Interviewer: What is the target, and where does the binder sit?

Designer: It is an NlpC/P60 domain-containing protein from Pseudomonadota. The site combines helices with neighboring strands and loops, mixing hydrophobic and charged side chains.

Interviewer: The target sequence is: MAILPLQMQALYRKLRTMQRLALTLLALLLAACATPSHSPERASGGDTNEVALYAMSLADTPYRYGGNSAENGFDCSGFVQHVYLNTLGMKLPRTSHEMSQVGVNLETGQLRPGDLVFFNTRKKPFSHVGIYVGEERFVHSPSSGRAIMVTSMREDYWRSRYNGARRVTSAN

The starting minibinder, 72 residues long, is: MTEKEFKKESIKIMLLATKARTREEKERILEEYLEKTPGQKPDLNDPEMDILIDLLKPSGPDGMEFLAALFR

Backbone model:
């Protein structure tokens, strides 16, 4: 069957999902049957997965959803600044170019959820920034007043404009 | 509800659940999620669902409870 590879991919993802579900049900049962002495402990000091999750939660809504700024909407760096402030309490620089100088430079194979990804969208290096979320995708404000969106880095427009990435949580 | 709306609601509720201070608050938030999304199931071919699963796994028991609700 010509679609067998696609069916195998769907089956694999379903099996992974069912495995993840089974682990969740086991954890729930353990919590219900015991009074564990430990509370579920989140990593303190911020989880970069939280950065990515929060950024995704803003997708498909106008960027100004969270506030009434004097600016009508924020540019791409304003979105990233908002996300990092409201998750990790980190104050990132205001512009995408300044953000491209923070933290540790990353090669494409090193990306983790929460990392910043940069693009040349106006024939100017580091003129656009987004938040990597996994699966070669990032969340960003494509322009002021536009909806926040999840975009594939493999799309020709973004792939051809890629300027690199930074992990700002590695301040050392 | 659309698949896009389902994903957005799922992400928002997960964020609210991780910020809740008591087990009772978490359970109420999860119950409201289940009421808002009856019969909804994740699209297993959507890479954004795989992203969501991967983001939730390190969240410990809170993430696991939400994953169970997501794939009920």
């Amino acid at each position: 069957m010509a679609i067998l590879p696609l069916q195998m991919q769907a089956l694999y993802r379903k099996l992974r999902t069912m495995q993840r579900l089974a682990l969740t049900l086991l954890a729930l049962l353990l919590a219900a049957c015991a009074t564990p002495s430990h509370s579920p402990e989140r990593a303190s000091g911020g989880d970069t997965n939280e950065v990515a999750l929060y950024a995704m939660s803003l997708a498909d809504t106008p960027y100004r959803y969270g506030g009434n700024s004097a600016e009508n909407g924020f540019d791409c760096s304003g979105f990233v600044q908002h996300v990092y402030l409201n998750t990790l309490g980190m104050k990132l620089p205001r512009t995408s170019h300044e953000m491209s100088q923070v933290g540790v430079n990353l090669e494409t194979g090193q990306l983790r959820p929460g990392d910043l990804v940069f693009f040349n969208t106006r024939k100017k290096p580091f003129s656009h920034v987004g938040i990597y979320v996994g699966e070669e995708r990032f969340v960003h404000s494509p322009s002021s007043g536009r909806a926040i969106m999840v975009t594939s880095m493999r799309e020709d427009y973004w792939r051809s404009r890629y300027n690199g990435a930074r992990r700002v949580t590695s301040a050392n | 509800m659309t698949e896009k709306e389902f994903k957005k609601e799922s992400i928002k509720i997960m964020l609210l659940a991780t910020k809740a201070r008591t087990r009772e608050e978490k359970e109420r938030i999860l119950e409201e999620y289940l009421e808002k999304t009856p019969g909804q199931k994740p699209d297993l071919n959507d890479p954004e669902m795989d992203i969501l699963i991967d983001l939730l796994k390190p969240s410990g028991p809170d993430g696991m409870e939400f994953l169970a609700a997501l794939f009920r």

How are substitutions in this binder judged?

Designer: Every verdict on binding rests on a predicted interface, so structures and outcomes alike are computed, not measured. Each mutant is compared with the parent, the best design so far.

Interviewer: Does K to R at position 19 push affinity up or down?

Designer: Up, by prediction, so this becomes the parent. In binder helix 1, lysine only grazes target E50. Arginine forms a salt bridge with it, lies against target Y54 and hydrogen-bonds to the backbone of target N86. Its broad guanidinium group probably suits serving several partners at once.

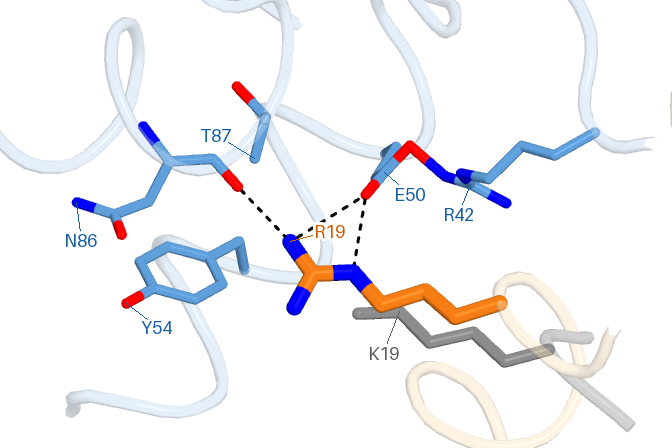
K to R at position 19, with the old side chain gray, the new one orange, and target R42, E50, Y54, N86 and T87 blue. In every panel, a dashed line is a polar contact in that particular model; the text counts only contacts that most of the models share.

Interviewer: Would K to V at position 26 make the binder better?

Designer: Probably not; predicted binding is worse. Neither residue makes lasting target contact from helix 2. The pose shifts, bringing binder L52 against target M56 but costing binder L44 its packing and binder D50 its salt bridge to target R13. The effect seems indirect.

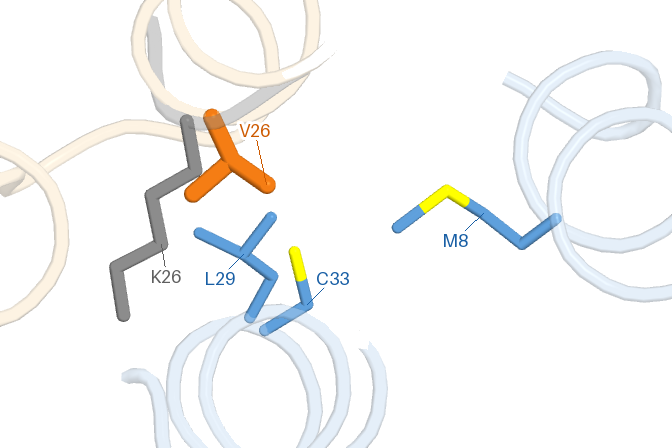
K to V at position 26, with target M8, L29 and C33.

Interviewer: True or false: N to D at position 45, with F to R at position 71, binds about as well as the parent?

Designer: False; predicted binding is far worse, with no reliable pose. In the parent, loop residue N45 brushes target A10, R13 and K14, while F71 in helix 4 rests on target T17 and L21. Putting a charge on that hydrophobic contact may hurt, but neither substitution is isolated.

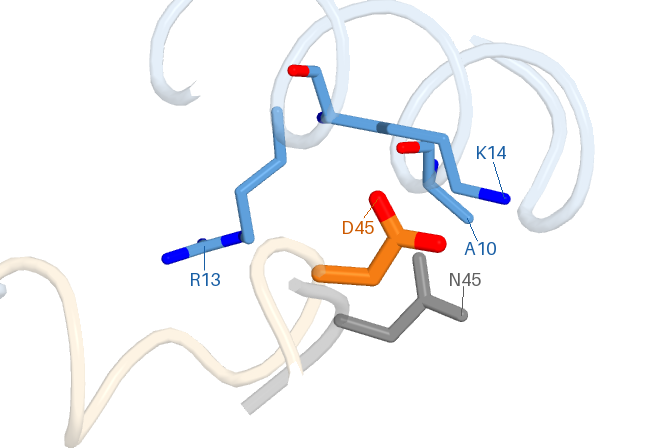
N to D at position 45, overlaid on the parent's pose beside target A10, R13 and K14.

Interviewer: I only have budget for improvements. Does I to N at position 51 qualify?

Designer: It doesn't; predicted binding drops sharply. From helix 3, isoleucine nestles among target M56, V133, G134, E135 and R137. The mutant cannot be placed confidently, plausibly because burying a polar amide there is costly.

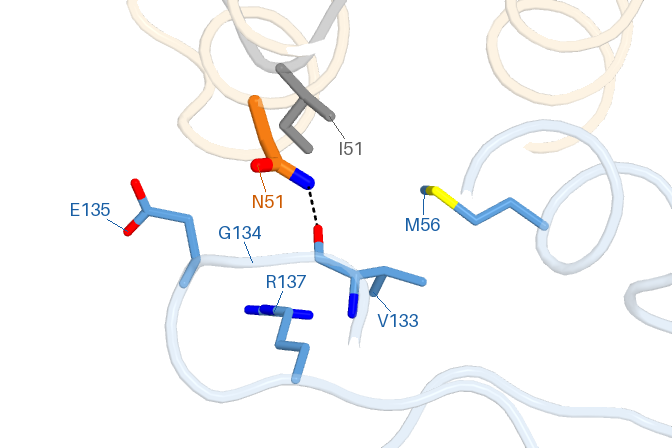
I to N at position 51, among target M56, V133, G134, E135 and R137.

Interviewer: Describe the change in affinity from D to R at position 50.

Designer: Predicted affinity rises, giving a new parent. This helix 3 aspartate forms salt bridges with target R13, R16 and R20, but sits near the like-charged target E135. Arginine pairs with E135 instead, in a shifted pose. Matching that charge apparently outweighs losing the old bridges, binder L44's packing and binder D54's bridge to target R20.

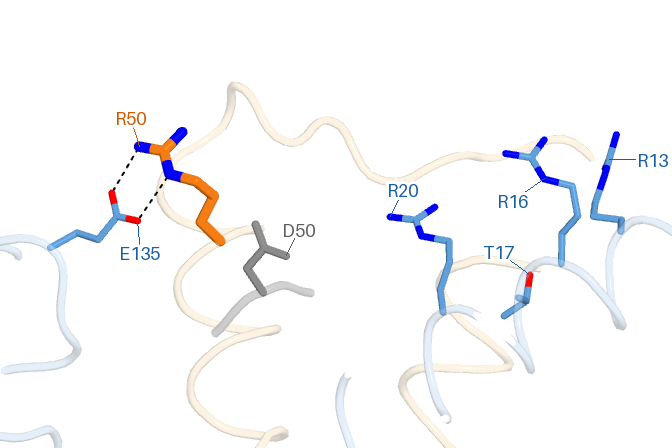
D to R at position 50, with target R13, R16, T17, R20 and E135.

Interviewer: Which way does affinity move with E to W at position 48 and I to H at position 51?

Designer: Far down, in the prediction. In helix 3, the parent's E48 lies against target M56 and V150, beside the pocket holding binder I51. No dependable pose emerges. A more polar residue at 51 is again suspect, though tryptophan's bulk may contribute.

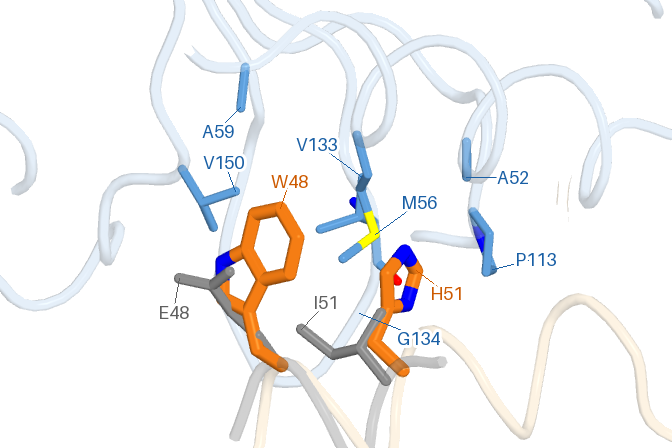
E to W at position 48 and I to H at position 51, overlaid on the parent's pose near target M56, V133 and V150.

Interviewer: Would A to L at position 68 help?

Designer: Probably not; predicted binding looks unchanged, so the parent stays. The pose moves, but neither side chain steadily reaches the target from helix 4.

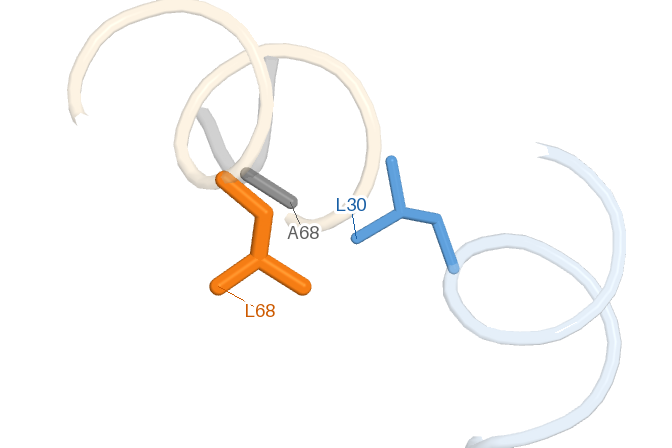
A to L at position 68, with target L30.

Interviewer: Claim: R to Y at position 50, with K to I at position 57, roughly matches the parent. True or false?

Designer: False; it is predicted to bind worse. Tyrosine touches target R13, K14, T17 and E135 but gives up the salt bridge. Further along helix 3, isoleucine meets target R20, L21 and T24, where lysine had no lasting partner. The shifted pose also pairs binder D54 with target R16 and R20. More contacts need not mean improvement: the lost charge at 50 may matter more, though either substitution could be responsible.

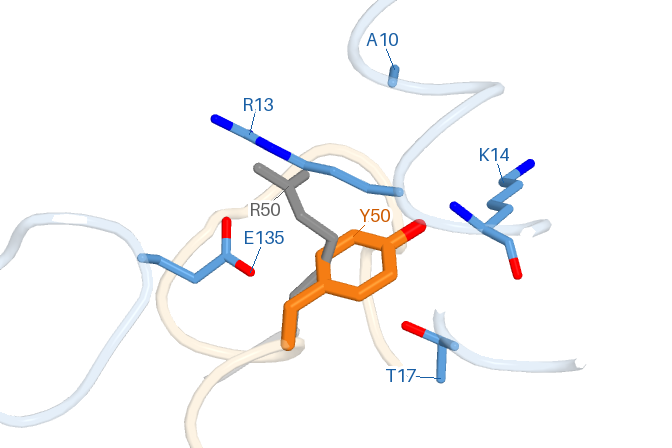
R to Y at position 50, with target R13, K14, T17 and E135.

Interviewer: Does M to A at position 14 earn a place in my budget?

Designer: It does; predicted binding goes up, and it is carried forward. Methionine in helix 1 only skims target L53, whereas alanine settles against it as the pose adjusts. A small side chain may let the helix sit closer.

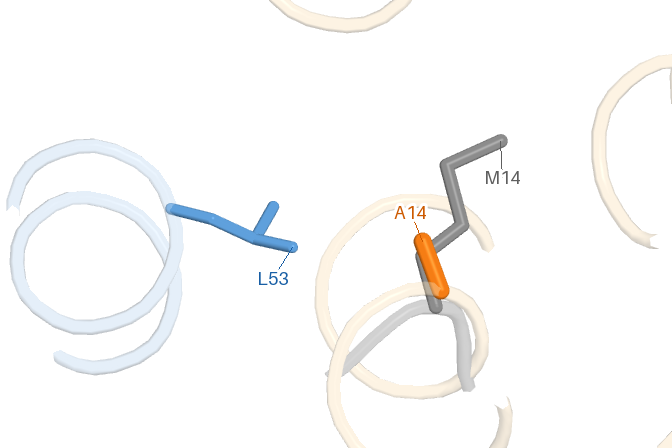
M to A at position 14, beside target L53.

Interviewer: What does L to G at position 34 do to affinity?

Designer: Predicted affinity holds steady, and the parent keeps leucine. Although the pose shifts, neither residue in helix 2 consistently touches the target in this comparison.

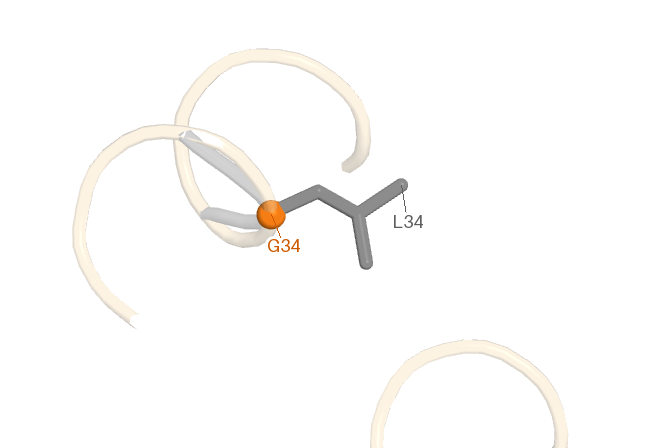
L to G at position 34, with no target residue near enough to draw.

Interviewer: Your opinion on E to R at position 35 with R to K at position 50: up or down?

Designer: Neither, the prediction suggests, so the parent stands. Position 35 in helix 2 has no steady target partner either way. Lysine still lies against target E135, without the salt bridge, so a nearby positive charge may be enough.

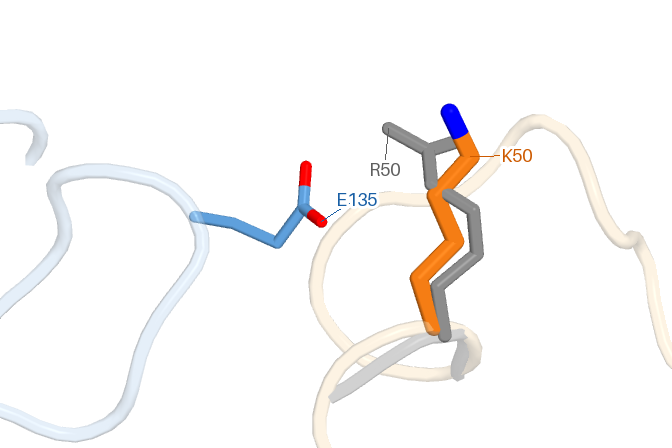
R to K at position 50, beside target E135.

Interviewer: Would R to E at position 72 improve the binder?

Designer: Probably not; modelled binding is worse. The pose changes, but neither version of this terminal residue holds on to the target, so the contacts leave the result unexplained.

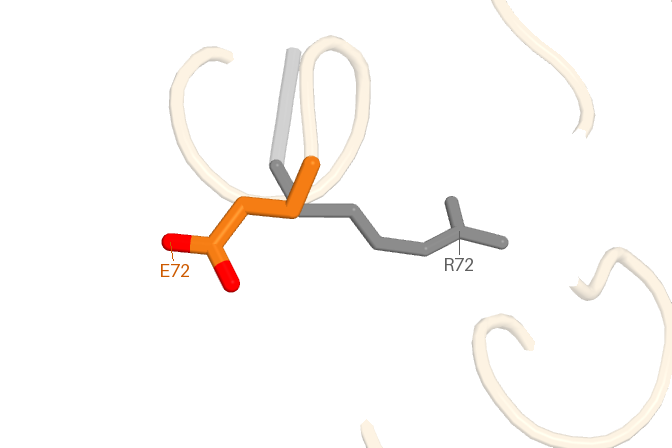
R to E at position 72, with no target residue within drawing range.

Interviewer: True or false: L to Y at position 15, with I to E at position 51, leaves binding about equal?

Designer: False; it is predicted to be far worse, and no trustworthy pose remains. The parent's L15, in helix 1, rests on target L53 and Y54, where tyrosine might crowd. Glutamate at 51 would bury a negative charge beside target E135, a likely liability, though the two effects cannot be separated.

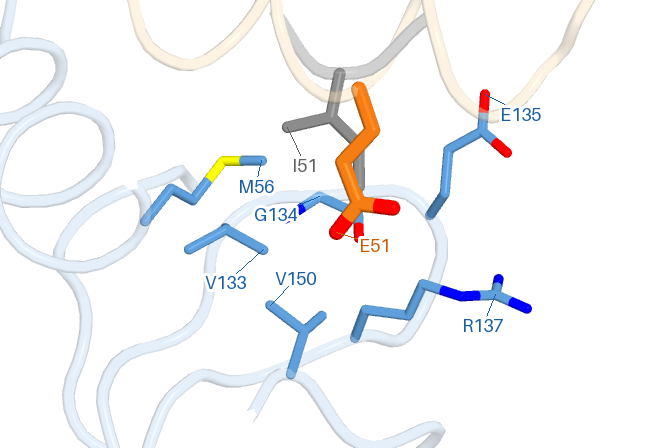
I to E at position 51, overlaid on the parent's pose near target M56, V133, E135 and R137.

Interviewer: Is L to A at position 55 worth paying for?

Designer: No; predicted binding goes down. This helix 3 leucine fits against target N49, A52, L53 and P113, with a backbone hydrogen bond to N49. Alanine keeps only the packing with N49 and L53. Binder P47 gains target E135 as the pose moves, but binder A14 loses target L53. Alanine seems too small for the space.

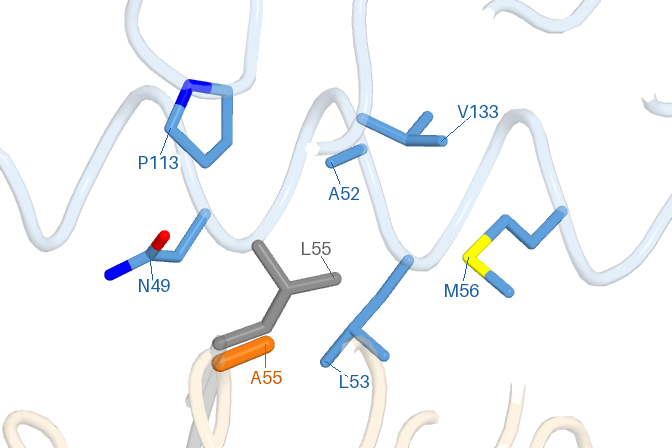
L to A at position 55, with target N49, A52, L53 and P113.

Interviewer: Describe the effect of A to L at position 14 with E to Y at position 27.

Designer: Predicted affinity falls. In a shifted pose, leucine scarcely meets target L53, which alanine sat against, while position 27 in helix 2 stays without steady target contact. That fits a preference for small residues at 14, without proving it.

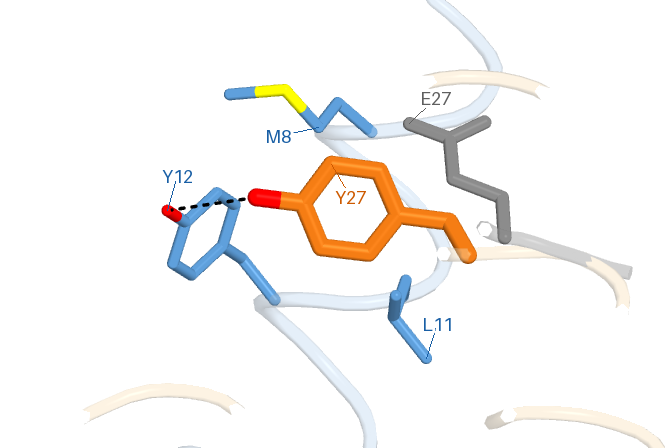
E to Y at position 27, with target M8, L11 and Y12.

Interviewer: Does E to L at position 48, with M to L at position 64, send affinity up or down?

Designer: Down, as computed. The pose shifts, and leucine at 48 keeps target V150 but loses target M56, perhaps for lack of reach. Position 64 in helix 4 has no stable target contact in parent or mutant, though it could act indirectly.

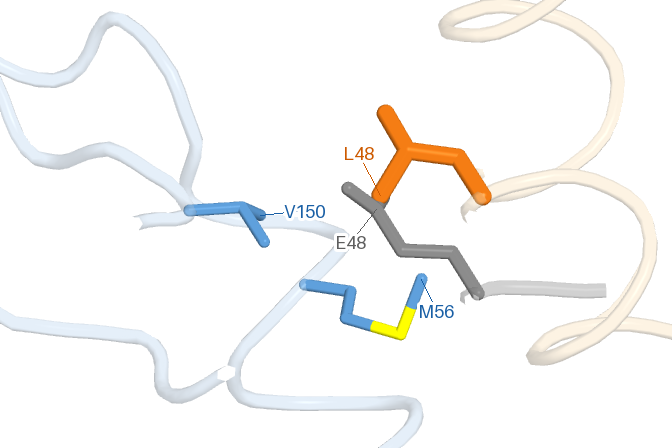
E to L at position 48, with target M56 and V150.

Interviewer: Would I to S at position 13, with P to G at position 58, make the binder better?

Designer: Probably, yes; predicted binding improves, and both are kept. Neither residue at 13, in helix 1, steadily engages the target. In helix 3, proline only brushes target N49, whereas glycine makes a backbone hydrogen bond to it. Binder R19 also regains packing against target E50 as the pose shifts. Glycine's freer backbone may help, but the credit belongs to the pair.

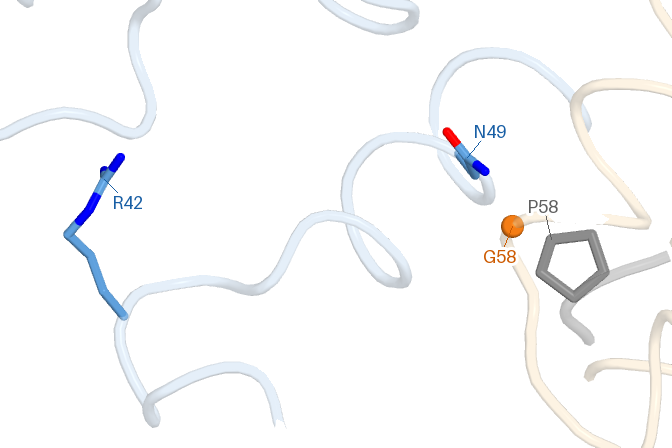
P to G at position 58, with target R42 and N49.

Interviewer: Which design ranks best overall?

Designer: That last mutant, whose sequence is: MTEKEFKKESIKSALLATRARTREEKERILEEYLEKTPGQKPDLNDPEMRILIDLLKGSGPDGMEFLAALFR

It carries S13, A14, R19, R50 and G58. Its modelled interface is confident, and its predicted binding is far better than the start's.

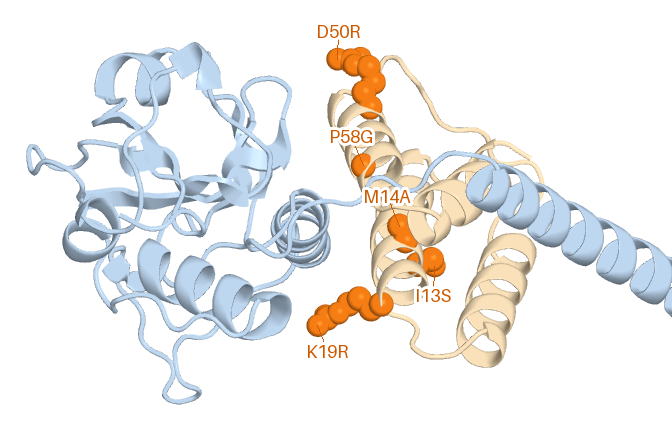
The final complex, with the target pale blue, the binder pale orange and side chains that differ from the start as orange spheres.

Interviewer: What does this target want from a binder?

Designer: The predictions favor an interface carried by binder helices 1 and 3. Its center is hydrophobic: isoleucine at 51 against target M56 and V133, leucine at 55 against target A52 and L53, and a small residue at 14, next to binder L15. Around it, they favor arginine at 19 for target E50, a positive residue at 50 for target E135, and, more tentatively, glutamate at 48 and glycine at 58.

They disfavor shrinking 55 and, most strongly, every mutant with a polar or charged residue at 51. They also caution against treating positions without target contacts, such as 26 and 72, as free to change.